Scientist: A lysine sits on a helix in the middle of this site, its long, charged side chain among the target's polar and greasy residues. The target is a transcriptional regulator from Phyllobacteriaceae.

Target sequence: MNISTNILAASDTRDADLAAALGALAHPARISILRHLAQHEACCCRDVVERIDLAQSTVSQHLKVLVSAGLVLYEPQNRRSRYSVNRPVLDRLSRQVGALLTSCCATPA

Starting 67-residue minibinder: GSSRRISRDEFIAYISQLYSDPEHIAIGEMFFNDVLDMQDDEEGPDMLSEAEIAKAISFLEEWIANN

Modelled complex:
């Protein structure tokens, strides 16, 4: 059992959530998949396999990593898979990373 | 037999006997659907052949081993 909650949970949770999201993006194939999904309406696994030069097993594994991290939504329709970008989450992640890097690049007074 | 087709509900029932973690079962269903999407007959029933089921199970086993 992984107990990550404690009396400092609010701050630790935000850094842990950010780290999990960045970890999900830390693979060139997952970046390519995310870019592809962002340019289309919902895609099934077949659509992604046809566009990305990777085996089905690899694409399918990467899609689940992205879904588990909340960056991609899974919405089965008509008994088939449908994947799409989680735009509110991506927008929020963009702001979090930007703020972090800006803050860290600032010279201490 | 080799001609048997397995439904989504039958697959879920099977993996539910092997795994107790709801996340693993949900991921398993997603693999079933990904394999189903690769069939040439887009109008066919939501069923997989035994070979296709073995593929979905293999994907799930790989996921669990790595996650």
């Amino acid at each position: 059992m992984n107990i990550s909650t404690n009396i400092l949970a609010a701050s630790d949770t935000r850094d842990a959530d950010l780290a999990a999201a960045l970890g999900a993006l830390a693979h060139p194939a997952r970046i390519s998949i995310l870019r592809h999904l962002a340019q289309h309406e919902a895609c099934c696994c077949r659509d992604v396999v046809e566009r990305i030069d990777l085996a089905q097993s690899t694409v399918s594994q990467h899609l689940k990593v992205l879904v588990s991290a909340g960056l991609v939504l899974y919405e089965p329709q008509n008994r088939r898979s449908r994947y799409s970008v989680n735009r509110p989450v991506l927008d929020r992640l963009s702001r979090q990373v930007g703020a972090l890097l800006t803050s860290c690049c600032a010279t201490p007074a | 037999g080799s001609s048997r087709r397995i439904s989504r509900d039958e697959f879920i029932a099977y993996i539910s006997q092997l795994y107790s973690d709801p996340e693993h079962i949900a991921i398993g269903e997603m693999f079933f659907n990904d394999v189903l999407d690769m069939q040439d007959d887009e109008e066919g029933p939501d069923m997989l052949s035994e070979a296709e089921i073995a593929k979905a199970i293999s994907f799930l086993e790989e996921w669990i081993a790595n996650n």

Colleague: That is target Lys64. The binder meets the site mainly with its second and third helices and the loop between them. Every structure and outcome here is computed, not measured.

Scientist: With the binder swaps Asp34Tyr, Gly44Thr and Lys55His, does it bind more or less avidly than the parent, the best design so far?

Colleague: Far less avidly, by prediction, with no reliable pose. In the parent, Asp34 on the second helix forms a salt bridge with target Lys64 and hydrogen-bonds to Ser60, Ser81 and Tyr83. A bulky, neutral tyrosine probably cannot substitute, though the two peripheral swaps may contribute.

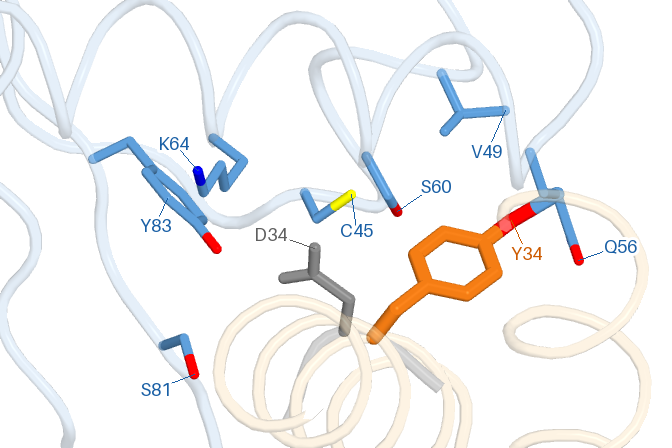
Asp34Tyr near target Ser60, Lys64 and Tyr83, with the old side chain gray, the new one orange and target residues blue. The close-ups each come from a single predicted structure, whose polar contacts are dashed; some don't hold up in repeat predictions, and the text doesn't count them.

Scientist: Are Phe31Met and Met38Glu, on the same helix, expected to enhance or reduce affinity?

Colleague: Expected to reduce it. Phe31 lies against target Ser60, Gln61 and Lys64, while methionine keeps only Lys64. Glu38 hydrogen-bonds to target Gln56 but gives up methionine's packing on Arg46, Val49 and Gln56. Either loss could matter.

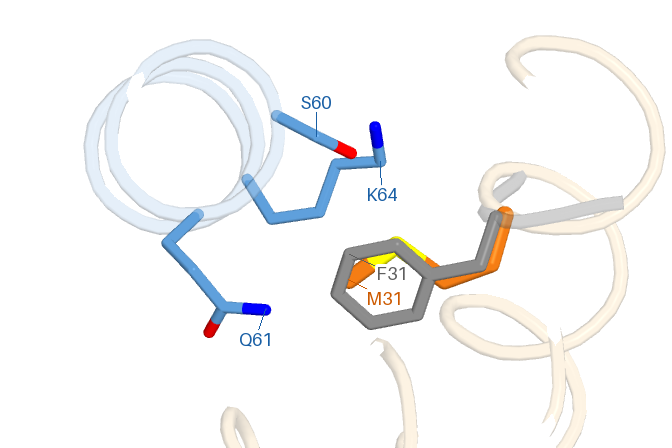
Phe31Met beside target Ser60, Gln61 and Lys64.

Scientist: Where does a candidate with Met30Gln, Asp34Glu and Asp41Asn land relative to the parent?

Colleague: Far below it, with no trustworthy predicted pose. Glutamine puts a polar group where Met30 rests on target Lys64, Val67 and Tyr74, and glutamate lengthens residue 34. Asp41 only grazed the target. The effects cannot be separated.

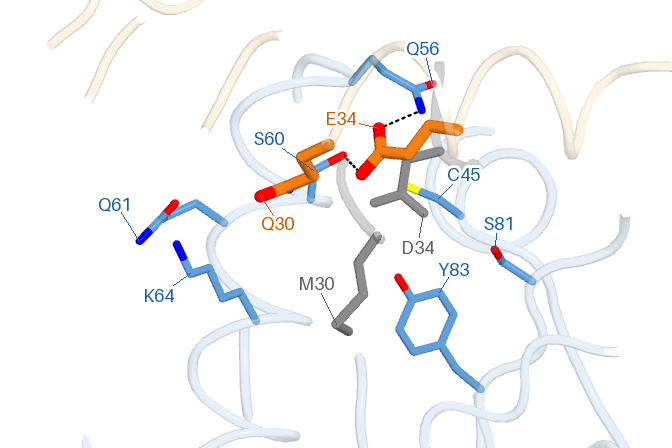
Asp34Glu and Met30Gln near target Ser60, Lys64 and Tyr83.

Scientist: Sort Asp34Ala with Asp37Asn: stronger binder, weaker binder or no change?

Colleague: Much weaker, as modelled, and not convincingly docked. Asp37 touched target Cys44 and Arg80 and hydrogen-bonded to Ser81. Removing both carboxylates probably suits this positively charged surface poorly.

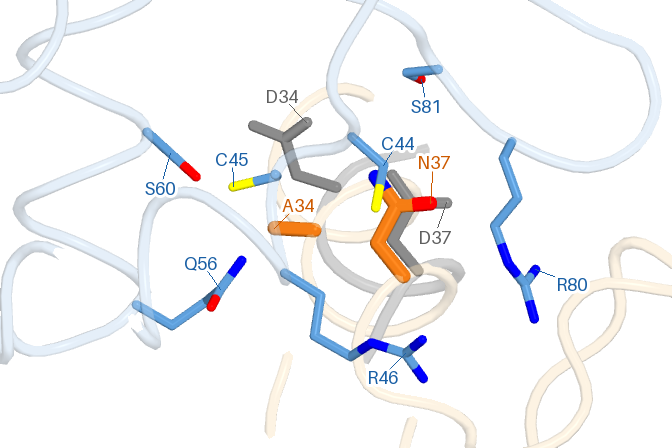
Asp37Asn and Asp34Ala near target Cys44, Ser60, Arg80 and Ser81.

Scientist: Do Pro45Gly, Phe59Tyr and Trp63Tyr make it bind more tightly or more loosely?

Colleague: More tightly, in the prediction, so this becomes the parent. On the third helix, Tyr59 keeps phenylalanine's packing on target Gln56 and Ser57 and adds a hydrogen bond to Gln56. Tyr63 covers Lys64 and Val65 as tryptophan did. Gly45 may loosen the binder's loop. No single swap can take the credit.

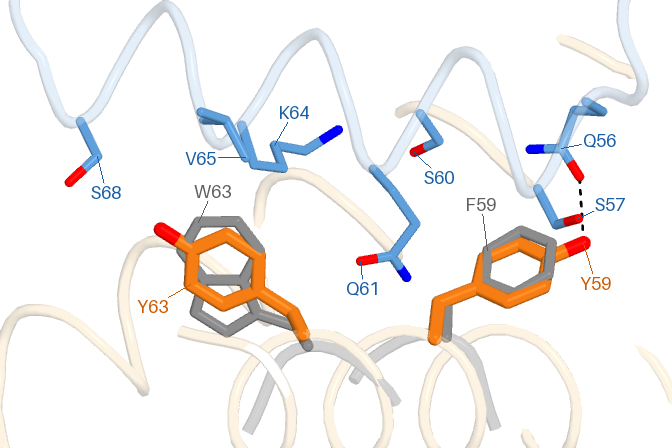
Phe59Tyr and Trp63Tyr along target Gln56, Ser57, Lys64 and Val65.

Scientist: Does Phe31Lys alone bind more or less avidly?

Colleague: Far less avidly, the prediction says, and no dependable pose emerges. A flat, nonpolar ring becomes a positive charge beside target Lys64, plausibly losing packing and adding repulsion.

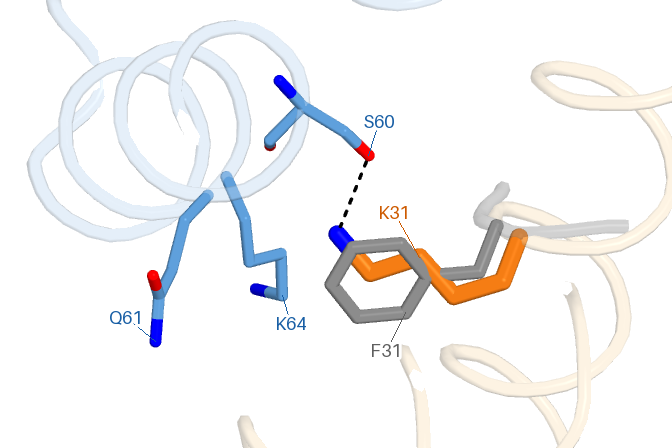
Phe31Lys beside target Ser60, Gln61 and Lys64.

Scientist: Would Asp37Trp with Glu42Leu enhance or reduce affinity?

Colleague: It is expected to reduce it greatly, leaving the placement uncertain. In this parent, Asp37 pairs with target Arg80 and hydrogen-bonds to the backbone of Cys45 and Arg46. Tryptophan probably fits that polar niche badly, but the loop also loses an acid, Glu42.

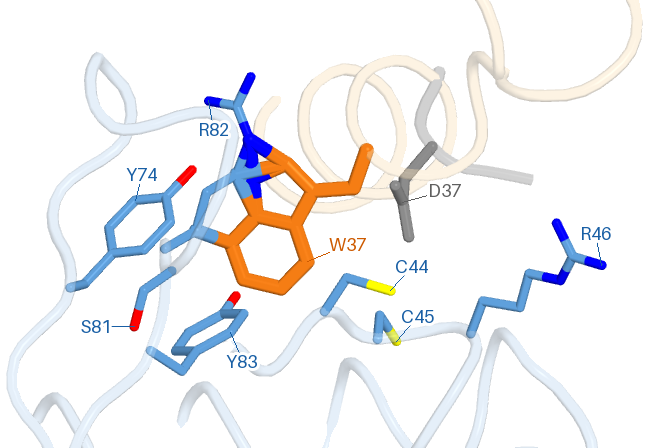
Asp37Trp near target Cys44, Cys45 and Arg46.

Scientist: Where do Phe31Tyr, Met38Arg and Asp46Glu land?

Colleague: Far below the parent in predicted binding. Tyr31 loses contact with target Gln61. Arg38 keeps Gln56 but leaves target Arg46, perhaps repelled. Binder residue 46 loses its salt bridge to target Arg79, and Tyr59 loses its hydrogen bonds.

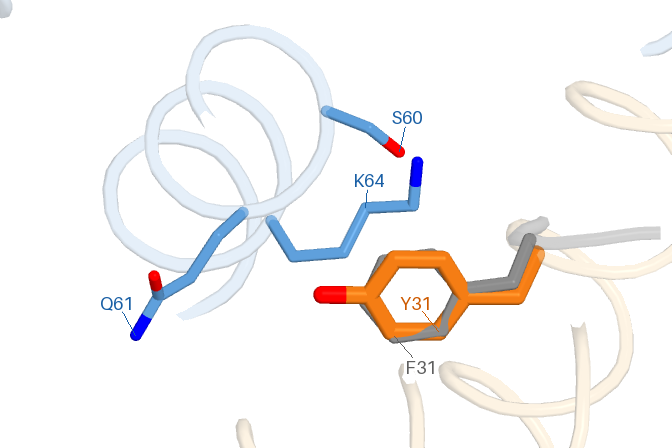
Phe31Tyr against target Ser60, Gln61 and Lys64.

Scientist: And Phe31Tyr with Asp40Arg: stronger, weaker or no change?

Colleague: Weaker, as computed. Residue 40 only brushes target Arg46 in either form. Again Tyr31 misses target Gln61, and Tyr59 loses its backbone hydrogen bond to that residue. The added hydroxyl may disturb the fit, though the new positive charge could also hurt.

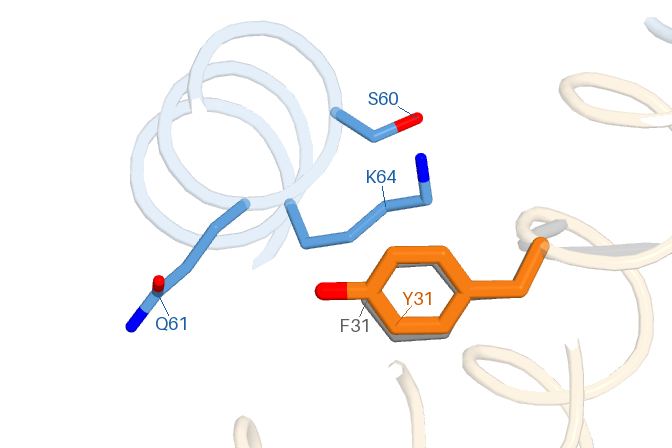
Phe31Tyr with target Ser60, Gln61 and Lys64.

Scientist: Do Asn33Gln and Asp46Ser bind more tightly or more loosely?

Colleague: More tightly, by prediction, and both carry forward. Yet residue 33, on the second helix, loses its hydrogen bond to target Tyr74, and loop residue 46 gives up its salt bridge to target Arg79. The contacts do not explain the gain.

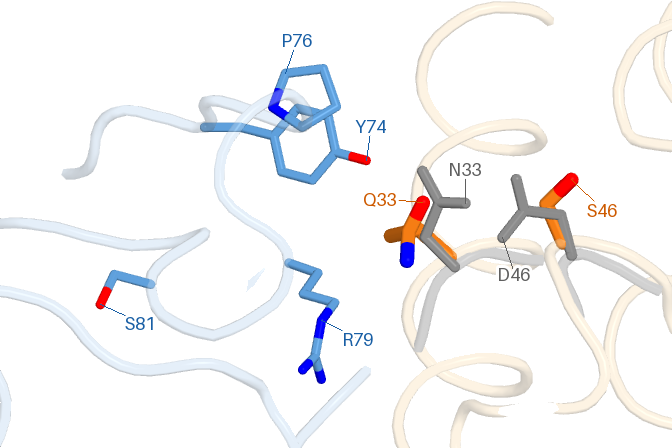
Asn33Gln and Asp46Ser near target Tyr74, Pro76 and Arg79.

Scientist: Is Phe31Arg with Glu62Leu more or less avid?

Colleague: Predicted to be far less avid, without a credible pose. Arginine, like lysine, brings positive charge next to target Lys64. Glu62, on the third helix, rested on target Gln61, so its replacement may contribute.

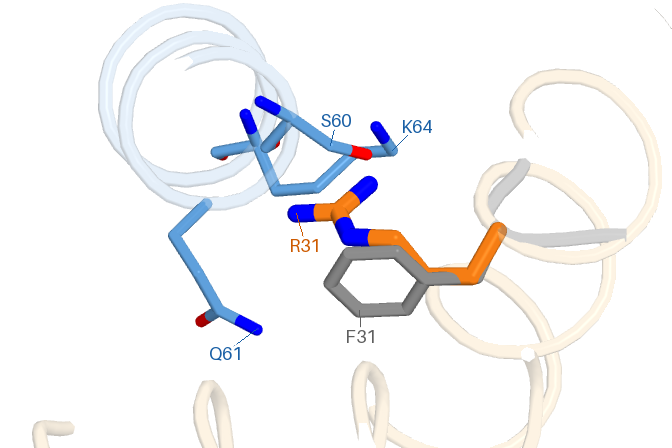
Phe31Arg laid onto the earlier design's pose, beside target Ser60, Gln61 and Lys64.

Scientist: Is Asp34Gln with Glu62Leu enhancing or reducing?

Colleague: Expected to be strongly reducing, again with no reliable docking. Glutamine can hydrogen-bond but cannot replace the salt bridge to target Lys64. With Glu62Leu present too, the cause remains an inference.

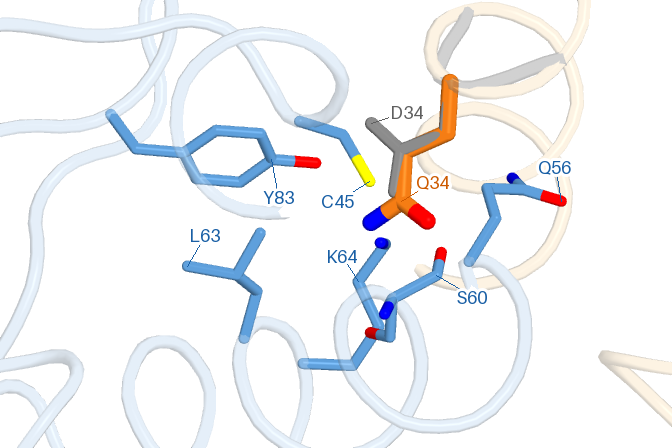
Asp34Gln laid onto the earlier design's pose, near target Ser60, Lys64 and Tyr83.

Scientist: Where does Asp37Glu alone land?

Colleague: Below the parent, as modelled. Asp37 here packs only on target Cys44, whereas glutamate reaches Arg79, Arg80 and Ser81. Meanwhile binder Asp34 stops packing on target Tyr83, and binder Gln39 loses its backbone hydrogen bond to Arg46. The extra reach seems to come at its neighbours' expense.

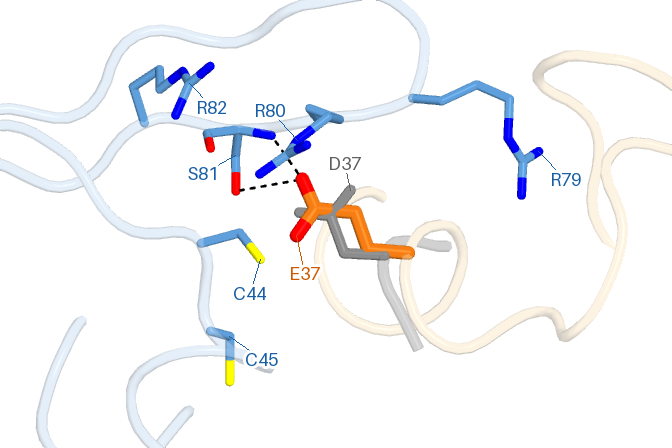
Asp37Glu among target Cys44, Arg79, Arg80 and Ser81.

Scientist: Sort Asp34Glu alone: stronger, weaker or no change?

Colleague: A much weaker binder, by prediction. It keeps the bonds to target Lys64 and Ser60 but loses Cys45 and Tyr83, and binder Phe31 comes off Ser60 and Gln61. Charge is evidently not enough: one extra methylene seems to unseat the helix.

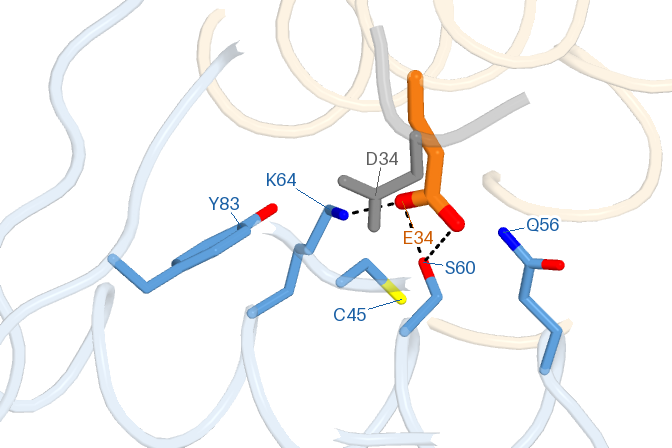
Asp34Glu among target Cys45, Ser60, Lys64 and Tyr83.

Scientist: Do Met30Gly, Gln39Glu and Glu42Arg bind more tightly or more loosely?

Colleague: More loosely, as computed. Glycine strips away methionine's packing on target Lys64, Val67 and Tyr74, and may destabilize the helix. Glu39 loses the backbone hydrogen bond to target Arg46, while residue 42 has no lasting contact either way. The lost packing is plausible as a cause, but not isolated.

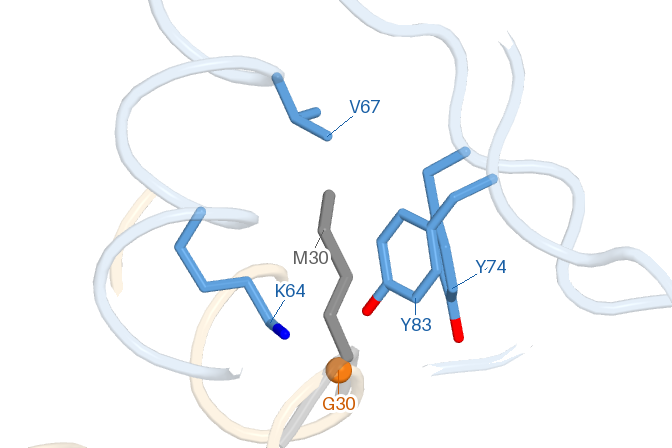
Met30Gly near target Lys64, Val67 and Tyr74.

Scientist: Does Gln39Ser bind more or less avidly?

Colleague: More avidly, by prediction, making it the parent. This loop residue's backbone hydrogen bond moves from target Arg46 to Arg79. Binder Gln33 now touches target Pro76 and bonds to the backbone of Asn78 and Arg80, although Tyr59 leaves Gln56. The smaller side chain may let the binder settle against the target's loop.

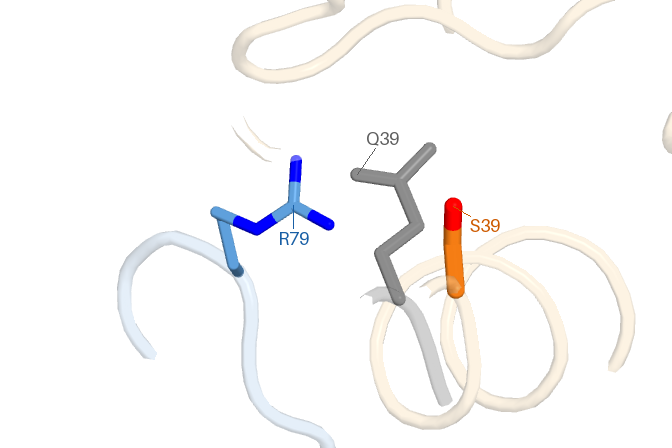
Gln39Ser beside target Arg79.

Scientist: Is Tyr63Gln enhancing or reducing?

Colleague: Expected to be strongly reducing. The ring lay on target Lys64 and Val65, which glutamine only skims. New hydrogen bonds from binder Asp37 and Glu62 do not compensate, suggesting this patch needs a broad nonpolar face.

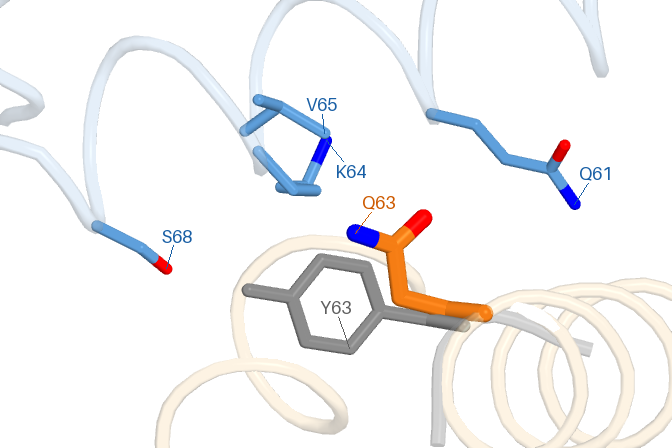
Tyr63Gln near target Gln61, Lys64 and Val65.

Scientist: Which design is best overall?

Colleague: The one carrying Asn33Gln, Gln39Ser, Pro45Gly, Asp46Ser, Phe59Tyr and Trp63Tyr. It is predicted to bind far better than the start, with a confidently modelled interface.

Final sequence: GSSRRISRDEFIAYISQLYSDPEHIAIGEMFFQDVLDMSDDEEGGSMLSEAEIAKAISYLEEYIANN

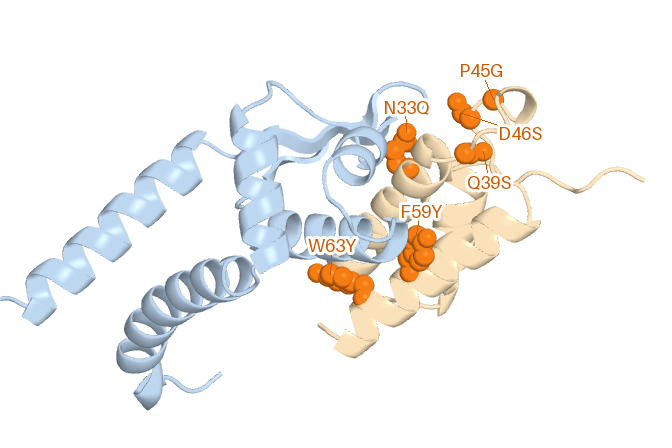
The whole final complex, with the target pale blue, the binder pale orange and side chains that differ from the start as orange spheres.

Scientist: What does this target want from a binder?

Colleague: The predictions favor aspartate at binder position 34, short and charged, linking target Lys64, Ser60 and Tyr83. Around that lysine they favor nonpolar cover from Met30, Phe31 and an aromatic ring at 63. Toward target Cys44 and Arg46, they favor Asp37 and Met38, with a small serine at 39 beside Arg79. Gln33, Gly45, Ser46 and Tyr59 arrived in grouped swaps, so their individual value is less certain. They disfavor positive charge at 31, longer acids at 34 or 37, and trading packing for extra hydrogen bonds.